The target is a plasmid stabilization protein from an unclassified Novosphingobium.

Target sequence: MHEVRISRQAQADLEEIQLRSLTEFGAPTTRAFMAGFDDIFARLKMYPLVGRVRPEYGRNVRSCLRAPYLVLYRFEADIVSIQRILHSSRRTEPLGKGEP

Starting minibinder sequence: MDKEEKLEKIVEKYLTKKFGKLFLKQIKEAREVNKKNPENAEEDIDDLVYQIVGLIKEIEKKGKEDIFKDKKEPEEMFKELKKIGKDKEFLKER

Here is the predicted structure of the unmutated complex.
């Protein structure tokens, strides 16, 4: 198994998603939905090359869909680094323009 | 039959119960989201097809788990998936 690290930006993304889901759907639904991200991270721990290659986001960057969110991660040196978790509609938007 | 329903049937037909249920859950979640945002539906389906093919290739390469109900049918599943997915370069990553 490989190490999975969640960046500070990705952690903030997760917290924002959780807050929106709590507001719209309540705690039980949100808990189940957020567990889906843990399932993705566990999958990447074992199979880091499963994600679609995304060179437009940087070297060794890949993505996995957890609808409606796209998990962007880098795999290098046997470490999976979760970079961002973005709404899938932003798939075509330049990331550098909206940075910080 | 829409692409999400076709993909559901494909994963149920070819994959073991464990992986079939895993991807079925993901496809149904994407289908519900895409009802509200249909402009993303085709790209979301393509990403799911890529992830399914990618996981199959990784599991077969490592040889530690069974992902197919019948080990003699993986090429048939790939043929059906290619009809749904847009990216014909699925095989180049390997």
């Amino acid at each position: 198994m490989h190490e999975v690290r969640i960046s500070r930006q990705a952690q903030a993304d997760l917290e924002e998603i959780q807050l929106r889901s709590l507001t719209e759907f309540g705690a039980p639904t949100t808990r189940a939905f957020m567990a889906g991200f843990d399932d993705i991270f566990a999958r990447l721990k074992m199979y880091p090359l499963v994600g679609r290659v995304r060179p437009e986001y940087g070297r060794n960057v890949r993505s996995c869909l957890r609808a409606p969110y796209l998990v962007l991660y880098r795999f290098e040196a046997d470490i999976v680094s979760i970079q961002r978790i973005l709404h899938s509609s932003r798939r075509t938007e330049p990331l550098g323009k909206g940075e910080p | 039959m829409d692409k999400e329903e076709k993909l559901e049937k494909i994963v149920e037909k070819y994959l073991t119960k464990k992986f079939g249920k895993l991807f079925l859950k993901q496809i149904k979640e994407a289908r519900e989201v895409n009802k509200k945002n249909p402009e993303n539906a085709e790209e979301d389906i393509d990403d799911l097809v890529y992830q399914i093919v990618g996981l199959i290739k990784e599991i077969e390469k490592k040889g530690k788990e069974d992902i197919f109900k019948d080990k003699k049918e993986p090429e048939e599943m790939f043929k059906e998936l290619k009809k749904i997915g847009k990216d014909k370069e699925f095989l180049k990553e390997r």

All structures and changes in binding described here come from computation, and none has been measured.

## Variant 1: E58Q, K62Q

With E58Q and K62Q in binder helix 3, the variant scores below the starting design. Q58 lies against target Y47 and L49, as the glutamate does. Q62 still touches target Y47 but lacks the lysine's hydrogen bond to the backbone of target M46. Farther away, binder D47 loses its salt bridge to target R91. These losses may outweigh the new polar contacts that form elsewhere, and the starting design stays.

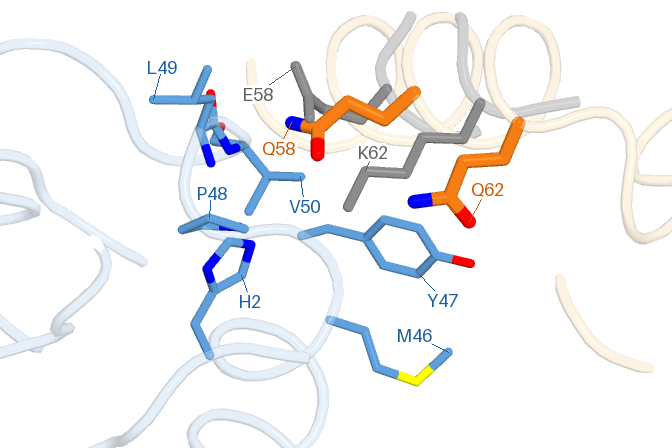
E58Q and K62Q near target M46, Y47 and L49, with old side chains in gray, new ones in orange and target residues in blue. Each close-up shows one of several predicted models, with close polar atoms joined by dashes; some don't hold up in repeat predictions, and the text doesn't count them.

## Variant 2: Q26R, D44R, Y50P, K62R

Combining Q26R, D44R, Y50P and K62R brings a large predicted loss, and the binder can no longer be placed reliably. In the starting design, binder Y50 rests on target G51 and R52, while binder D44 pairs with target R91. Proline probably distorts helix 3, and an arginine at 44 would face a like charge, though neither effect is isolated.

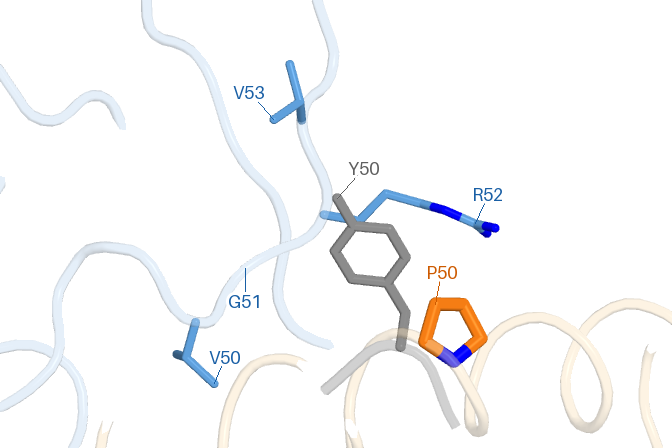
Y50P beside target G51 and R52, with the variant laid onto the earlier design's pose.

## Variant 3: V33F, Q51E, E58Q, E89D

The set V33F, Q51E, E58Q and E89D ranks higher and becomes the best design so far. Binder E51 keeps the hydrogen bond to the backbone of target L65 and adds a salt bridge to target R43, which suits this arginine-rich surface. Binder Q58 now bonds to the backbone of target L49, binder F33 leans on target P68, and binder D89 has no lasting partner. No single replacement can take the credit, and E58Q also appears in the lower-ranking first variant.

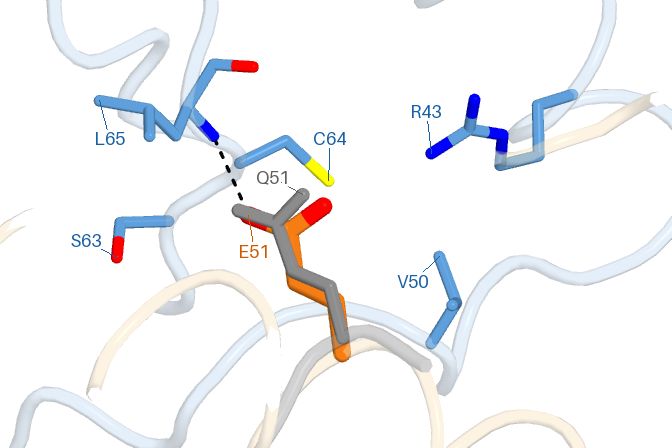
Q51E among target R43, V50, C64 and L65.

## Variant 4: I59A

On its own, I59A is predicted to stabilize the complex, and it is carried forward. Alanine touches target Y47 from helix 3 just as isoleucine does, while L22 in binder helix 2 gains contact with target D39 and R43. A plausible reading is that less bulk beside the tyrosine lets the binder settle more comfortably.

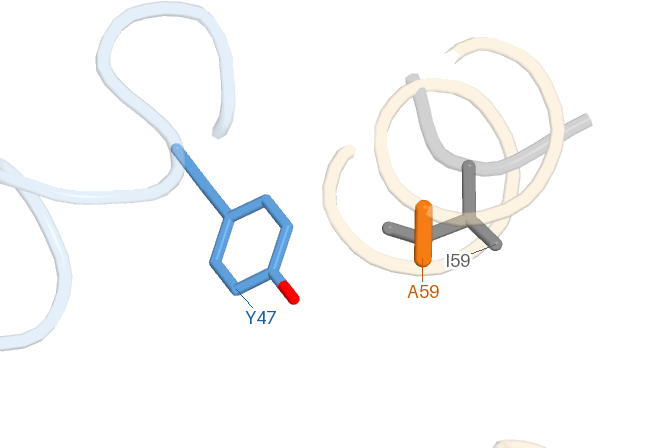
I59A next to target Y47.

## Variant 5: E29Q, N40Q, L55H, D87Q

Together, E29Q, N40Q, L55H and D87Q are predicted to be very damaging, leaving no trustworthy model of the complex. Binder N40 and D87 only graze the target beforehand, so the other two are likelier causes. E29Q removes the charge that pairs with target R66, and L55H puts a polar ring where leucine meets target Y47.

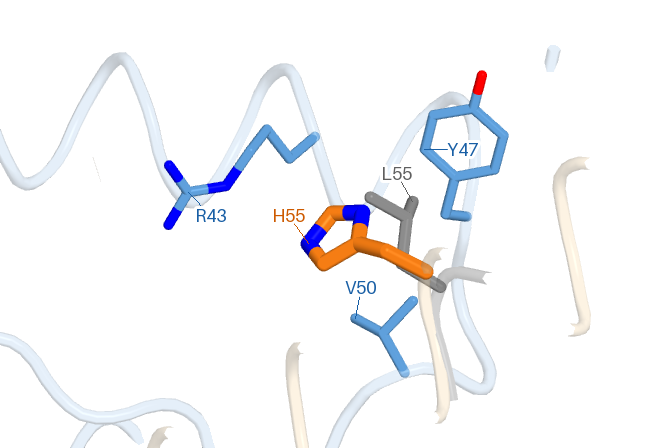
L55H with target R43, Y47 and V50.

## Variant 6: E43Y, D47Y

The helix 3 pair E43Y and D47Y scores far below the best design so far, and its placement on the target is uncertain. Before the change, binder E43 forms a salt bridge with target R91, and binder D47 does so with target R52, R54 and R91. Tyrosine carries no negative charge, so this arginine cluster presumably loses much of its attraction to the binder.

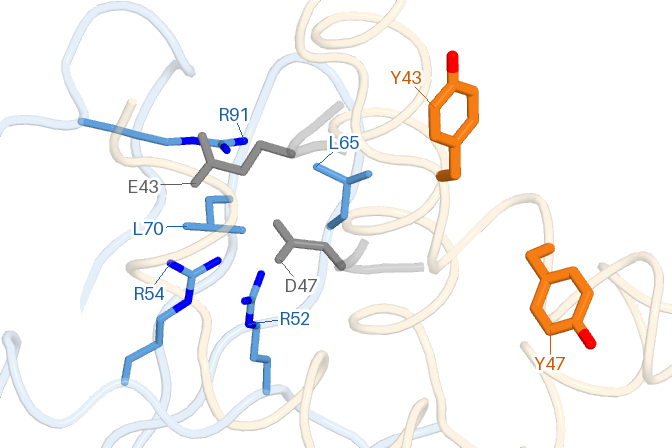
E43Y and D47Y near target R52, R54 and R91, superimposed on the earlier design's pose.

## Variant 7: K62T, E93L

Making K62T and E93L gives a predicted loss. Binder K62 reaches target Y47 and the backbone of target M46, whereas the shorter threonine holds on to neither. Binder loop position 93 has no stable contact with either side chain. That points toward position 62 without proving it, and binder L22 also loses its packing against target D39 and R43.

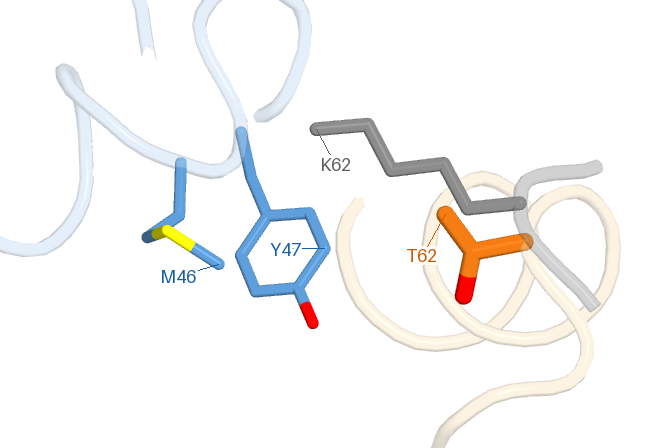
K62T beside target M46 and Y47.

## Variant 8: N34A, G54A

The replacements N34A and G54A are predicted to be advantageous, and both join the best design so far. Glycine at binder position 54 only brushes target V50, while alanine sets a methyl group against it. Binder position 34 stays out of the interface. Elsewhere, binder L22 gains target I40 and binder F33 gains target S88. Filling a small hydrophobic gap is a likely explanation, although alanine's preference for helices could help at both sites.

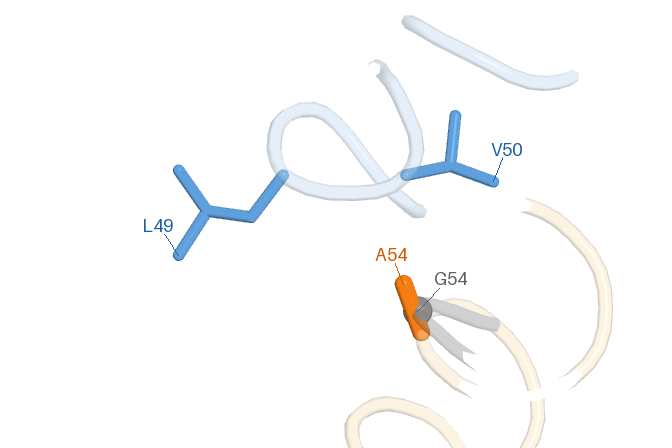
G54A next to target L49 and V50.

## Variant 9: K62M

K62M is predicted to be tolerated, ranking about level with the best design so far, which keeps its lysine. Both side chains lie along target M46 and Y47, and the lysine's backbone hydrogen bond is already absent at this stage. A long aliphatic chain therefore seems to matter more here than a positive charge.

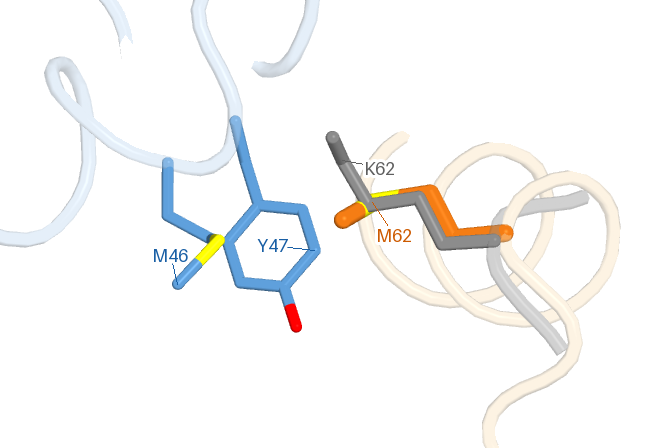
K62M alongside target M46 and Y47.

## Variant 10: Q26E, L55F, A59V, G85S

A variant carrying Q26E, L55F, A59V and G85S ranks much lower. Binder Q26 touches target I40 and hydrogen bonds to target R43 and the backbone of target L65. Glutamate trades all of that for a salt bridge to the same arginine. Binder F55 and V59 keep their predecessors' partners but add bulk around target Y47, and binder S85 makes no regular contact. Lost hydrogen bonds, crowding or both could be responsible.

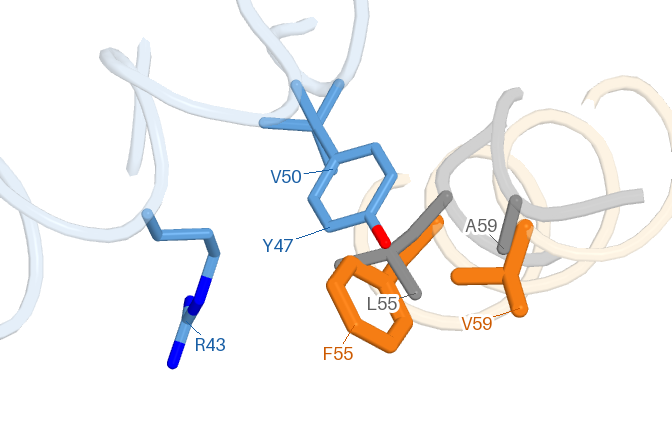
L55F and A59V with target R43, Y47 and V50.

## Variant 11: D44V, E51Y, Q58M, K64F

Introducing D44V, E51Y, Q58M and K64F is predicted to destabilize the complex severely, and no dependable binding arrangement emerges. Binder K64 is peripheral, but the others make specific polar contacts beforehand: D44 with target R91, E51 with the backbone of target L65, and Q58 with the backbone of target L49. The more hydrophobic side chains probably cannot reproduce them.

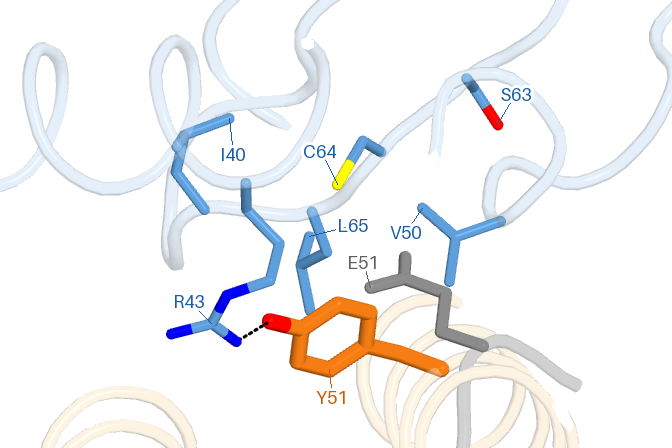
E51Y among target R43, V50, C64 and L65.

## Variant 12: F23R, E51K

Pairing F23R with E51K produces a steep predicted loss, with no clear position for the binder. Binder F23 normally rests against target R43, so an arginine there would meet a like charge. Binder E51 sits against target V50 and C64 and bonds to the backbone of target L65. Both replacements add positive charge opposite a basic surface, and either might be to blame.

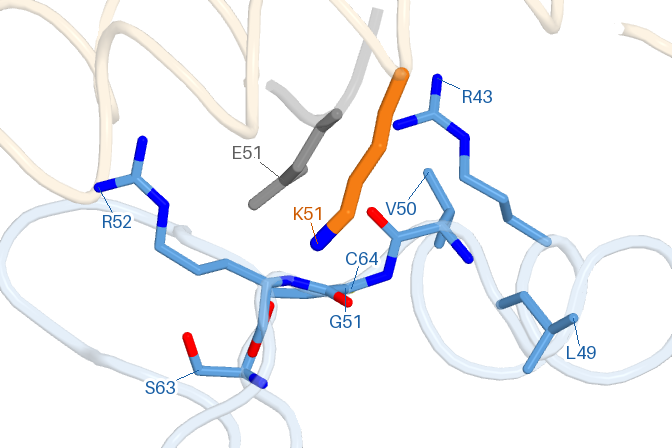
E51K near target R43, V50 and C64, overlaid on the earlier design's pose.

## Variant 13: K6E, A54G

With K6E and A54G, the design ranks lower. Binder position 6, in helix 1, has no persistent target contact before or after. Returning position 54 to glycine removes its contact with target V50, and binder E51 loses touch with that valine too. This mirrors variant 8 and strengthens the case for the methyl group, though each comparison includes a second replacement.

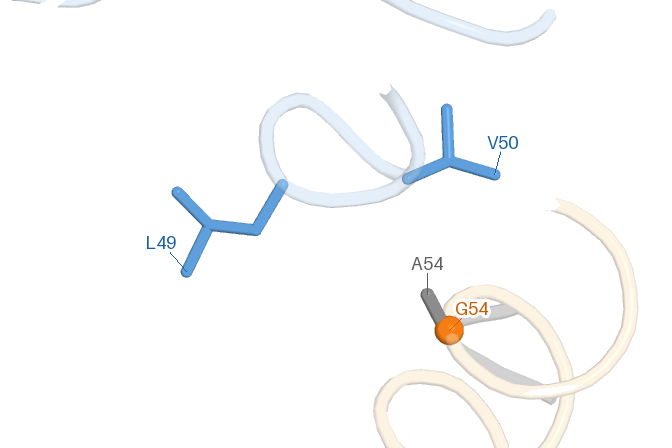
A54G beside target L49 and V50.

## Variant 14: E51K

E51K alone scores far below the best design so far, again without a credible bound structure. It is thus enough to cause the kind of loss seen in variant 12, which leaves the effect of F23R unknown. A lysine side chain cannot accept a hydrogen bond from the backbone of target L65, and nearby target R43 probably repels it.

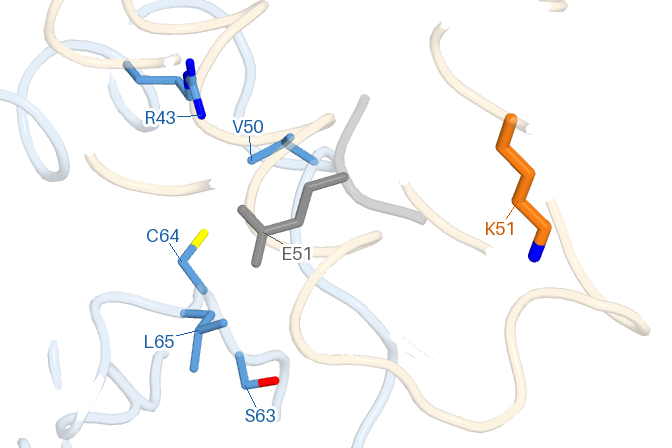
E51K with target R43, C64 and L65, placed on the earlier design's pose.

## Variant 15: A59N

The single replacement A59N is predicted to be highly damaging. Asparagine makes a hydrogen bond to target Y47 in place of alanine's nonpolar contact. Meanwhile, binder L22 loses target I40, binder F33 loses target A67, and the backbone hydrogen bond between binder D46 and target R52 disappears. Since alanine also outranks isoleucine, a larger side chain here may shift the whole binder.

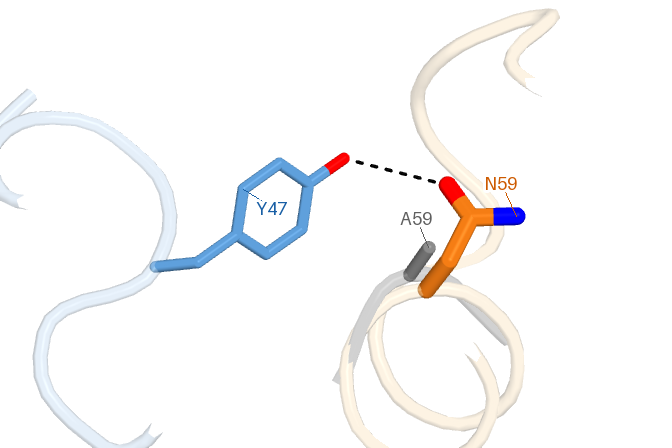
A59N next to target Y47.

## Variant 16: L22Y, A30P

Placing L22Y and A30P in binder helix 2 leads to a large predicted loss. Tyrosine retains the leucine's contacts with target D39 and R43 but misses target I40. Proline sits more firmly against target A67 than alanine does, yet probably strains the helix. In keeping with a disturbed helix, binder F23 loses its contact with target R43, and binder Q26 its hydrogen bond to that residue. The two replacements cannot be separated here.

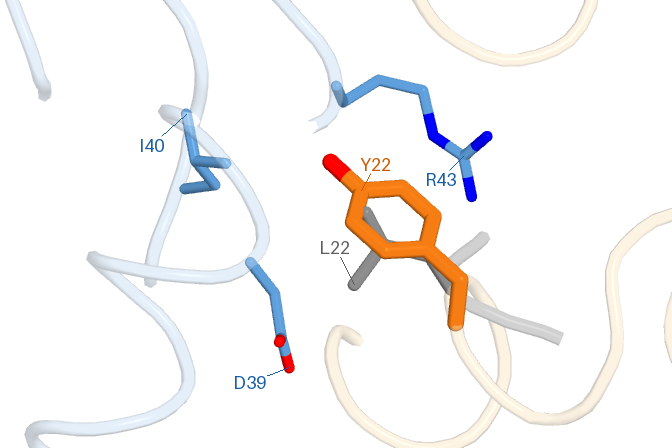
L22Y with target D39, I40 and R43.

## Variant 17: Q26M

By itself, Q26M ranks far lower than the best design so far. Methionine lies against target R43, but the glutamine's hydrogen bonds to that arginine and to the backbone of target L65 are gone, as is its contact with target I40. The two side chains are similar in size, so the amide is probably what matters. Glutamate in variant 10 also lacks that backbone bond.

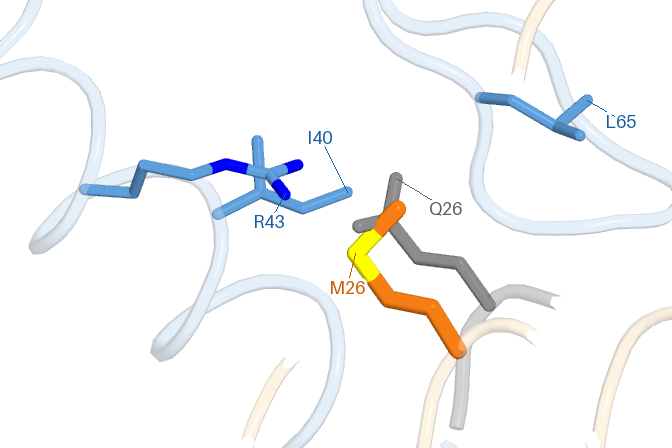
Q26M near target I40, R43 and L65.

## The final design and what the target favors

The best design overall is variant 8, which carries V33F, N34A, Q51E, G54A, E58Q, I59A and E89D. It scores far above the start, and its interface is predicted with confidence.

Final sequence: MDKEEKLEKIVEKYLTKKFGKLFLKQIKEAREFAKKNPENAEEDIDDLVYEIVALIKQAEKKGKEDIFKDKKEPEEMFKELKKIGKDKDFLKER

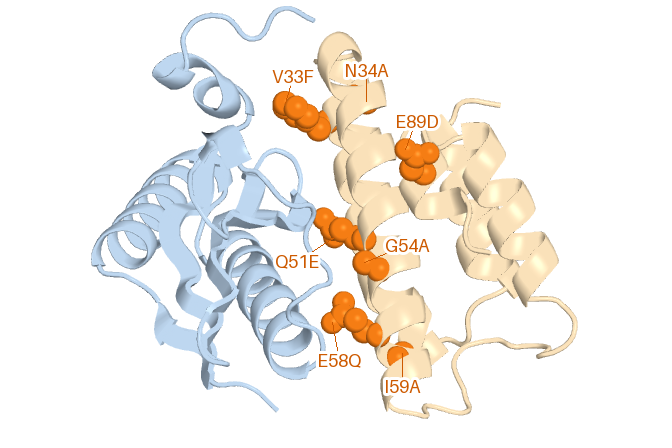
The whole final complex, with the target in pale blue, the binder in pale orange and side chains that differ from the start as orange spheres.

The predictions favor a binder that meets this target's arginines with acidic side chains on helices 2 and 3. Binder E29 pairs with target R66, E43 with target R54, D44 with target R91, and D47 with target R52 and R54, although these positions are only tested in combinations. Single replacements give firmer support to glutamine at binder position 26 and to glutamate over lysine at 51, both of which hydrogen bond to the backbone of target L65.

Around target M46, Y47, L49 and V50, the predictions favor closely fitted side chains on the binder: alanine at 54 and 59, leucine at 55, a glutamine at 58 that reaches the target backbone, and a long residue such as lysine or methionine at 62. On helix 2, binder L22, F23 and F33 supply further nonpolar contact.

The changes to avoid, according to these predictions, are positive charge facing the arginines, proline within the contacting helices, hydrophobic substitutes for the polar anchors, and anything bulkier than alanine at binder position 59. A new hydrogen bond or salt bridge does not ensure a predicted gain when the surrounding fit suffers.